# Edits to an antibody Fv directed at shikimate kinase

Target, shikimate kinase (residues unprefixed): MKIWRHYCMAKILLGFMGAGKTTVGRILDPKFHDMDELIVEEIGMSINDYFAVEGEAAFRRREAEMLERLLENEAAIISPGGGIVVNPHNRALLEKNPHNIYLRVNFETLYSRIQNDKAMQRPLFLNNTKEEFKKIFDGRLPLYEAIATHIVDVEDKTPEEIAEIIRCL

Starting Fv (heavy chain H: and light chain L:, each numbered sequentially): VH: EVQLVQSGAEVKKPGSSVKVSCKASGYNFAKHDIHWVRQAPGQGLEWIGYIYSLKNLTKYAQKFQGRVTLTSDKSTSTAYMELSSLRSEDTAVYYCARFNLDGSALDVWGQGTTVTVSS VL: DIQMTQSPSSLSASVGDRVTITCRASEHISDYLSWYQQKPGKVPKLLIYNADSLEEGVPSRFSGSGSGTDFTLTISSLQPEDVATYYCQHSYRRPRTFGQGTRLEIK

Modelled complex:
Amino acid sequence: MKIWRHYCMAKILLGFMGAGKTTVGRILDPKFHDMDELIVEEIGMSINDYFAVEGEAAFRRREAEMLERLLENEAAIISPGGGIVVNPHNRALLEKNPHNIYLRVNFETLYSRIQNDKAMQRPLFLNNTKEEFKKIFDGRLPLYEAIATHIVDVEDKTPEEIAEIIRCL
Amino acid sequence: EVQLVQSGAEVKKPGSSVKVSCKASGYNFAKHDIHWVRQAPGQGLEWIGYIYSLKNLTKYAQKFQGRVTLTSDKSTSTAYMELSSLRSEDTAVYYCARFNLDGSALDVWGQGTTVTVSS
Amino acid sequence: DIQMTQSPSSLSASVGDRVTITCRASEHISDYLSWYQQKPGKVPKLLIYNADSLEEGVPSRFSGSGSGTDFTLTISSLQPEDVATYYCQHSYRRPRTFGQGTRLEIK
């Protein structure tokens, strides 16, 4: 292979909670990096508890640091949390990456998935009404689209089908 | 109490290597970065690189890429910096320091290790 | 790489003077800026983190300000024990470069 094996070319799975990033990431790579899981291991508590004790700004600093570490170390598949796009610093890092894959799902489908699976219920969902959550979703949608190099619509696809699409990118 | 204790001074010949240790105590070593910084006589501070021991992640300044290797041993809470192909301009005090994410700064420094490179 | 430029390179001031040291980043670094004090023969010591937050145990005569590209360290009333070289450092990305230093002397 004449290219640098894409040593700075991780595939980043972008999208809201409930878009299937973790499931798809695990299908794609045994070394899959779910960033929220890595941060939980570092801080020793749930993200919800960390927000309550240290606040969102502290979490966003940890999130930014972990993203940068993973990008520097030849990670193959990275799944950041849904809020990764909120911090302009992270958007600047992601803009340099040629494989930002947005797993796009419409709001009603997404909200229904989160309502029916407590494991998906993050502070963003727990601390907001449906209407407040919709505003956050609508506000983040253009941020994902601006960063994305590839968009995959996920509503009518299994995780295995989505993974196959991503492998070919 | 958080402490970083470094290995003792070294006198080395050009072309050789040096390995400096940095033993941490008083905090969870694996969950914080250790940064390495050097200071040549009469000069300012120069960032060398970092190691994040929990996941064995590193990054080096371009100037040192290919000559420096940062490692750690989580069981002894010790970080190591190895610098190879030594030259006289590598004569400096080498510091390890803990990076504190809450302030995004180097809040605890080792006492420094003097490395002298001469023939 | 982000370059950090300090001004002045050295200065001399009297006890009781207000002292100001500046640091300019070659790119926007938000508030990801720290200040360190290194007294002669000693290891560096963190003074200010996040541009304007005082590290525990640091005298209140020290303060920091700024965001973006221009930052300032201020000593409101210089004391004899403040003789040191002062460094800024960014933590916006890697490498985490330092300014060249500002040497502060009495008189």

All structures and binding outcomes here are computed predictions, and none comes from an assay.

## Trial 1: H:L57V and L:R96T

Against the starting design, H:L57V with L:R96T is predicted to make a much poorer binder. Originally, H:L57 in CDR-H2 rests against R69 and N73, and L:R96 in CDR-L3 forms a salt bridge with E65. The variant cannot be placed reliably on the target. Valine shortens the side chain and threonine removes the charge, so either edit could be responsible.

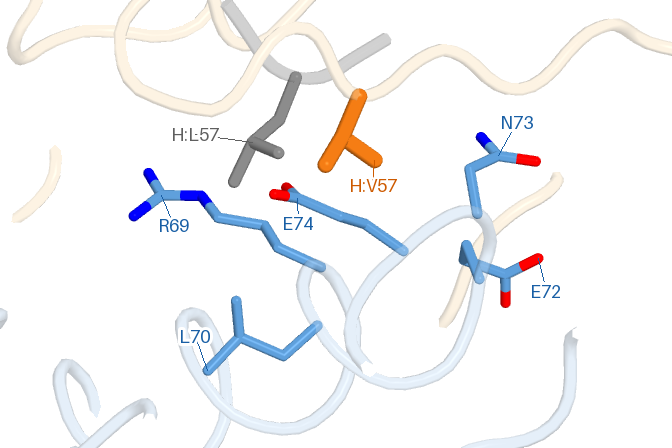
H:L57V near target R69, L70, E72 and N73, with the old side chain gray, the new one orange and target residues blue. Each close-up shows one of several predicted models, with close polar atoms joined by dashes; the text goes by what most predictions agree on, which may be fewer bonds.

## Trial 2: H:D33V, H:Y50N and H:L101M

The variant with H:D33V, H:Y50N and H:L101M is modelled as a severely compromised binder. In the running best, H:D33 in CDR-H1 pairs with R69, H:Y50 lies against R69 and hydrogen-bonds to E72, and H:L101 in CDR-H3 contacts R62 and E65. No dependable binding mode emerges, possibly because R69 loses both a countercharge and an aromatic neighbor.

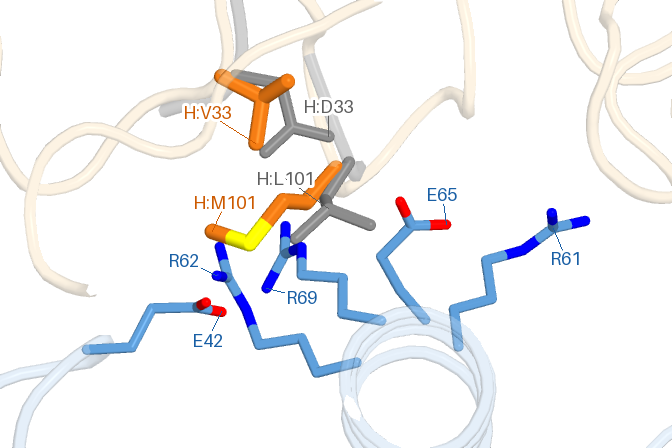
H:L101M and H:D33V, overlaid on the earlier pose, near target R62, E65 and R69.

## Trial 3: H:D33S and H:Y50G

Computationally, the Fv carrying H:D33S and H:Y50G binds far less favorably than the running best. The acid and ring beside R69 are again removed, and the variant's placement is uncertain. With H:L101 intact, changing this pair is enough for a large loss, although their separate shares are unknown.

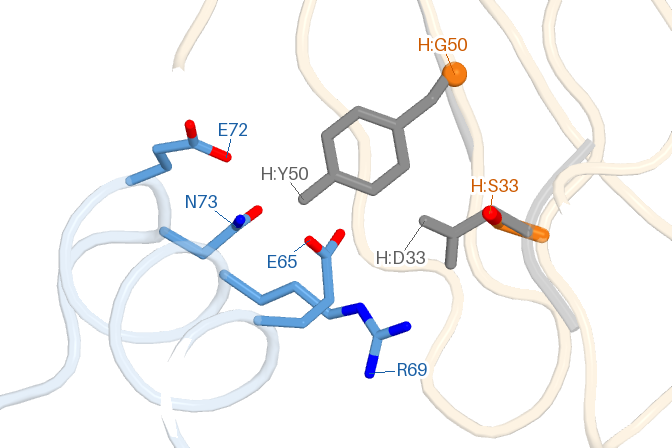
H:D33S and H:Y50G, overlaid on the earlier pose, near target E65, R69 and E72.

## Trial 4: H:K59R and L:R94Q

Relative to the running best, H:K59R with L:R94Q is predicted to leave a poorer binder. H:R59 keeps the contact with E72 and adds a salt bridge to it. L:Q94 retains a backbone hydrogen bond to E68 but gives up the arginine's salt bridges with E65, E68 and E72. Hydrogen bonds from H:Y50 to E72 and H:T58 to N73 also disappear. The new ion pair apparently cannot replace a cation within this acidic cluster.

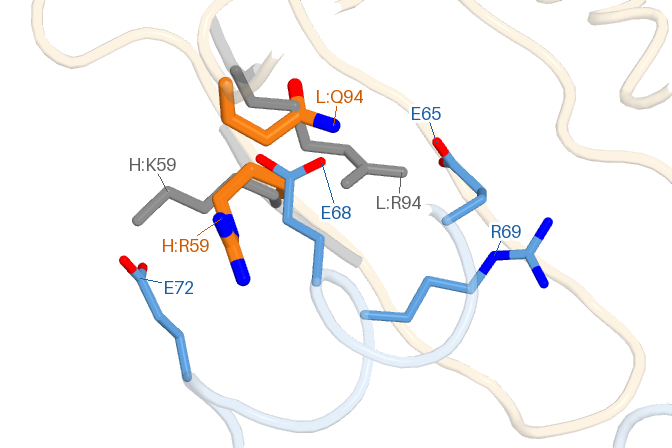
L:R94Q and H:K59R near target E65, E68, R69 and E72.

## Trial 5: H:L101H and L:R96Y

The variant with H:L101H and L:R96Y behaves in prediction as a weakened binder. H:H101 hydrogen-bonds to R62 and R69 but loses the leucine's packing against E65, which H:F99 now contacts. L:Y96 trades the E65 salt bridge for a hydrogen bond to E68, and H:S104 loses its bond to R61. The new hydrogen bonds may be worth less than the charge pairing and nonpolar contact they displace.

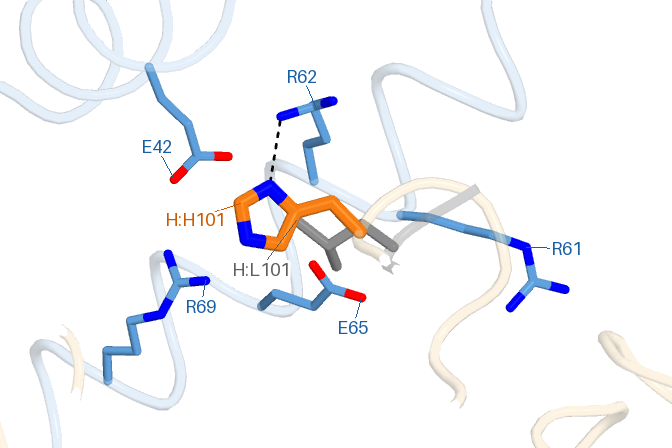
H:L101H near target R61, R62, E65 and R69.

## Trial 6: H:F99L and L:Y92F

With H:F99L and L:Y92F, computed binding is much less favorable than for the running best. H:F99 only grazes E65, while L:Y92 lies against H89 and hydrogen-bonds to it through the backbone. Phenylalanine could in principle preserve those H89 interactions, yet no reliable complex is obtained. The contacts do not explain this result.

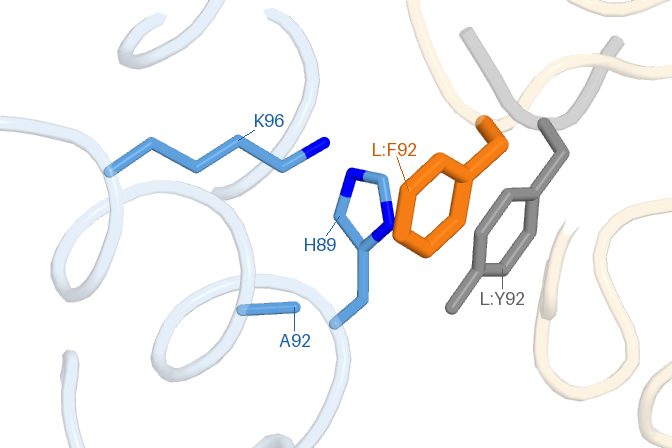
L:Y92F near target H89, A92 and K96.

## Trial 7: H:Y52E, H:L57T and L:R93Y

Against the running best, H:Y52E, H:L57T and L:R93Y are expected to give a far poorer binder. H:Y52 hydrogen-bonds to E42 and covers M66 and R69, so glutamate would remove the ring and bring an acid near E42. Threonine would shorten the reach of H:L57 toward R69 and N73. These costs may outweigh removing the like charge of L:R93 near K96, though the new contacts are unresolved.

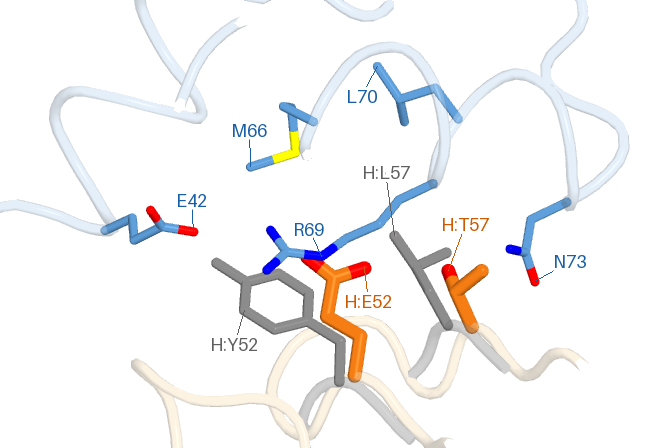
H:Y52E and H:L57T, overlaid on the earlier pose, near target E42, M66, R69 and N73.

## Trial 8: H:S104R and L:R94K

The variant with H:S104R and L:R94K is modelled as an improved binder. L:K94 keeps the salt bridges with E65, E68 and E72, adds packing against E68, and avoids the close like-charge approach to R69. H:R104 loses the serine's hydrogen bond and only brushes R61. Meanwhile, H:D102 switches its salt bridge from R62 to R61, and H:K31 and H:Y52 gain interactions with E42. The benefit could lie in either edit or in these wider adjustments. Both edits are carried forward.

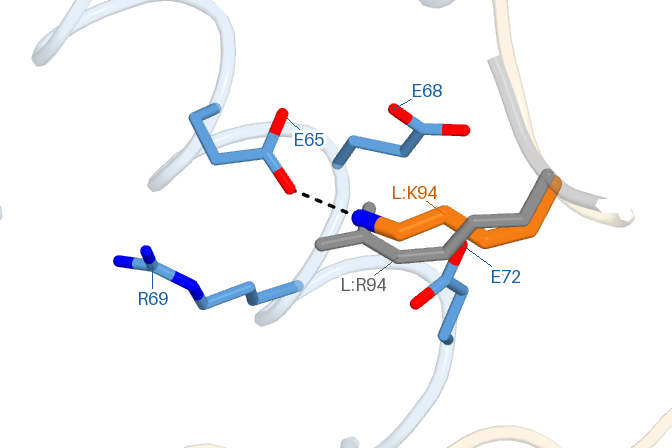
L:R94K near target E65, E68, R69 and E72.

## Trial 9: H:D33R, H:Y52R and H:F99P

Computationally, the Fv carrying H:D33R, H:Y52R and H:F99P binds much less favorably than the new running best. The edits reverse the charge paired with R69, remove the ring lying on E42, M66 and R69, and put proline at a CDR-H3 position that scarcely reaches E65. No trustworthy arrangement results. Repulsion, lost packing and loop distortion are all plausible causes.

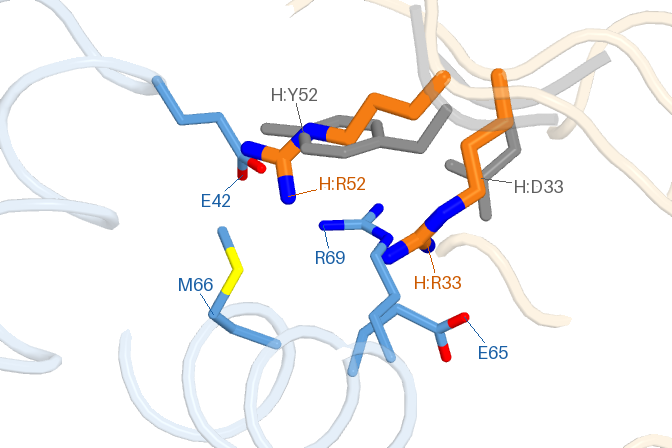
H:D33R and H:Y52R, overlaid on the earlier pose, near target E42, E65, M66 and R69.

## Trial 10: H:K31L, H:L101I and L:K94R

Compared with the running best, H:K31L, H:L101I and L:K94R are predicted to make a better binder. H:L31 gives up the lysine's hydrogen bond to the E42 backbone but still packs there, and gains packing and a backbone hydrogen bond with R62. H:I101 adds R61 to its contacts with R62 and E65, while H:K55 loses touch with L38. L:R94 restores the original residue, keeping the salt bridges and again approaching R69.

Better packing along the target's arginine side chains may explain the gain, though no edit is isolated. Both lysine and arginine appear acceptable at L:94. All three edits are carried forward.

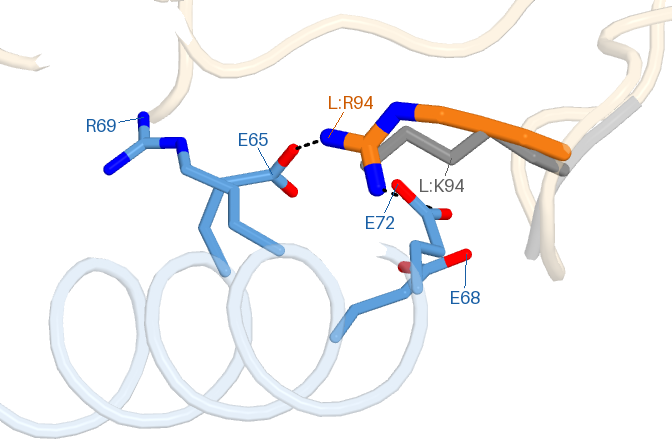
L:K94R near target E65, E68, R69 and E72.

## Trial 11: H:A30R, H:L54N and H:L57S

The variant with H:A30R, H:L54N and H:L57S behaves in prediction as a badly compromised binder. Beforehand, H:A30 has marginal contact with E42, H:L54 rests on E41 and E42, and H:L57 meets N73. The variant has no well-defined position on the target. Polar replacements may forfeit the leucines' packing, or the bulky arginine may fit poorly.

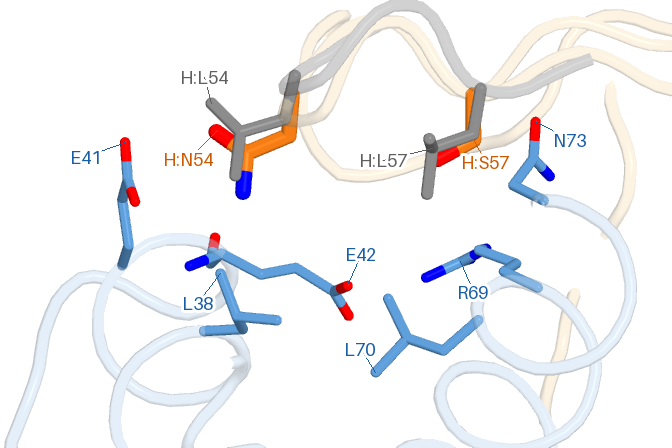
H:L54N and H:L57S, overlaid on the earlier pose, near target E41, E42, R69 and N73.

## Trial 12: H:T58L, H:I101K and L:Y32T

With H:T58L, H:I101K and L:Y32T, computed binding falls far below that of the running best. H:L58 preserves the backbone hydrogen bond to N73. H:K101, however, only skims R62, where isoleucine packed against R61, R62 and E65, and L:T32 in CDR-L1 loses the tyrosine's contact with H89. H:L31 also loses its bond to R62, and H:Y52 and H:L54 their packing against E42, although H:K55 regains L38. A cation beside the target's arginines plausibly contributes to the decline.

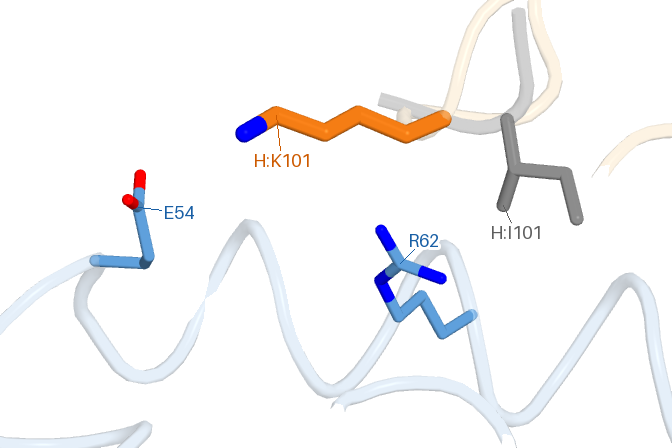
H:I101K near target E54 and R62, with the old binder overlaid on the new pose.

## Trial 13: H:L31F, H:Y52K and L:R96S

Against the running best, H:L31F, H:Y52K and L:R96S are predicted to leave a much poorer binder. The edits enlarge the residue touching E42 and R62, remove the tyrosine spanning E42, M66 and R69, and delete the charge by which L:R96 now pairs with E65 and E68. Any of these could matter, and the complex is too uncertain to show replacement contacts.

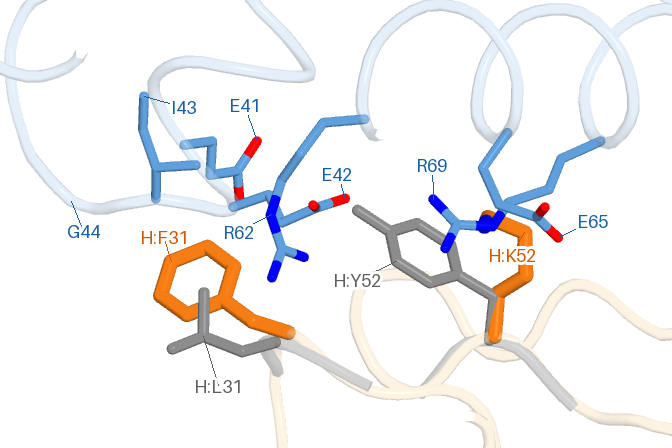
H:Y52K and H:L31F, overlaid on the earlier pose, near target E42, R62 and R69.

## Trial 14: H:D33V, H:Y50R and L:Y92F

The variant with H:D33V, H:Y50R and L:Y92F is modelled as a greatly weakened binder. It settles into no convincing orientation. R69 would lose its acidic partner and face a cation in place of the tyrosine that also bonds to E72, a likely penalty. L:Y92F, beside H89, looks milder but also appears in trial 6 and cannot be assumed harmless.

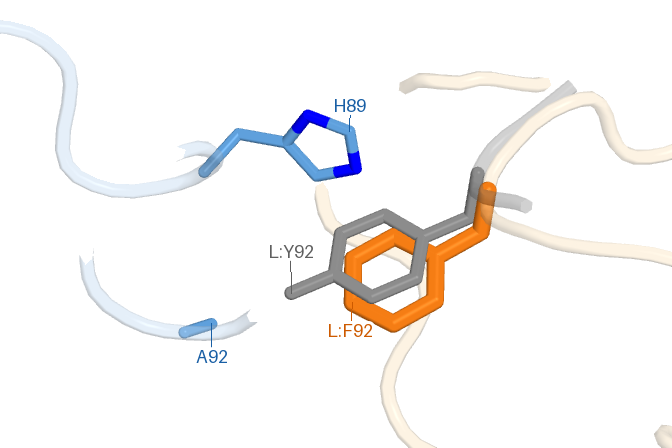
L:Y92F, overlaid on the earlier pose, near target H89 and A92.

## Trial 15: H:L31M, H:F99W and H:R104T

Computationally, the Fv carrying H:L31M, H:F99W and H:R104T binds less favorably than the running best. H:M31 keeps the backbone hydrogen bond to R62 but loses the leucine's packing against E42 and R62. H:W99 gains a hydrogen bond to E65, and neither residue at H:104 contacts the target consistently. Lost packing is the most visible explanation, although indirect effects on CDR-H3 remain possible.

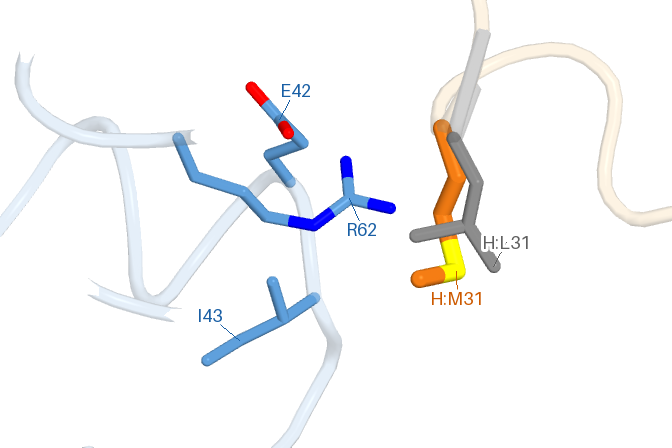
H:L31M near target E42, I43 and R62.

## Trial 16: H:L31P and H:I101R

Relative to the running best, H:L31P with H:I101R is expected to give a far poorer binder. Both outgoing residues pack against R62, and the variant's contacts cannot be assigned reliably. Proline may reshape CDR-H1, while arginine, like lysine in trial 12, would bring positive charge toward R61 and R62.

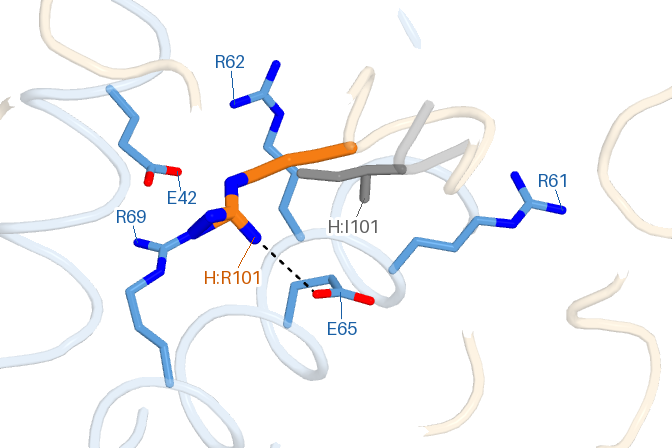
H:I101R near target R61, R62, E65 and R69.

## The final design and what the predictions favor

The best predicted binder comes from trial 10 and differs from the start by H:K31L, H:L101I and H:S104R.

Final sequence: VH: EVQLVQSGAEVKKPGSSVKVSCKASGYNFALHDIHWVRQAPGQGLEWIGYIYSLKNLTKYAQKFQGRVTLTSDKSTSTAYMELSSLRSEDTAVYYCARFNIDGRALDVWGQGTTVTVSS VL: DIQMTQSPSSLSASVGDRVTITCRASEHISDYLSWYQQKPGKVPKLLIYNADSLEEGVPSRFSGSGSGTDFTLTISSLQPEDVATYYCQHSYRRPRTFGQGTRLEIK

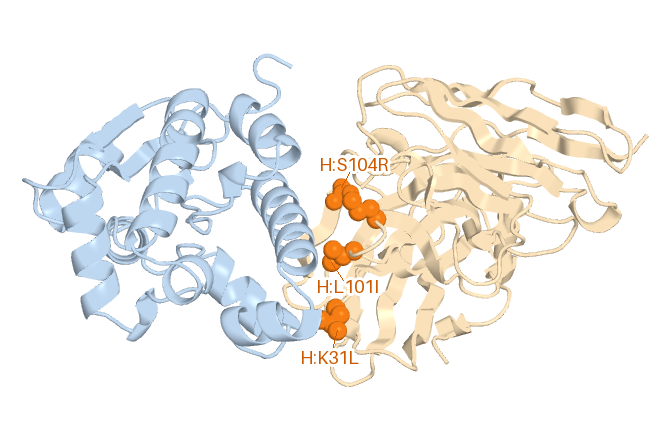
The final complex, with the target pale blue, the binder pale orange and side chains that differ from the start as orange spheres.

On this charged, mostly helical site, the predictions favor matched charges flanked by packing. Because every trial combines edits, preferences at single positions are inferences. The acidic cluster of E65, E68 and E72 is best met by arginine or lysine at L:94 and arginine at L:96. R69 is suited by the acid H:D33 and the aromatic H:Y50 and H:Y52, which also hydrogen-bond to E72 and E42, respectively.

Around this core, the favored design places branched aliphatic residues at H:31 and H:101 against R62, an acid at H:102 beside R61, leucines at H:54 and H:57, and tyrosines at L:32 and L:92 against H89. The predictions disfavor variants that neutralize L:94 or L:96, remove the acid and rings around R69, shorten the CDR-H2 leucines, or put a positive charge at H:101.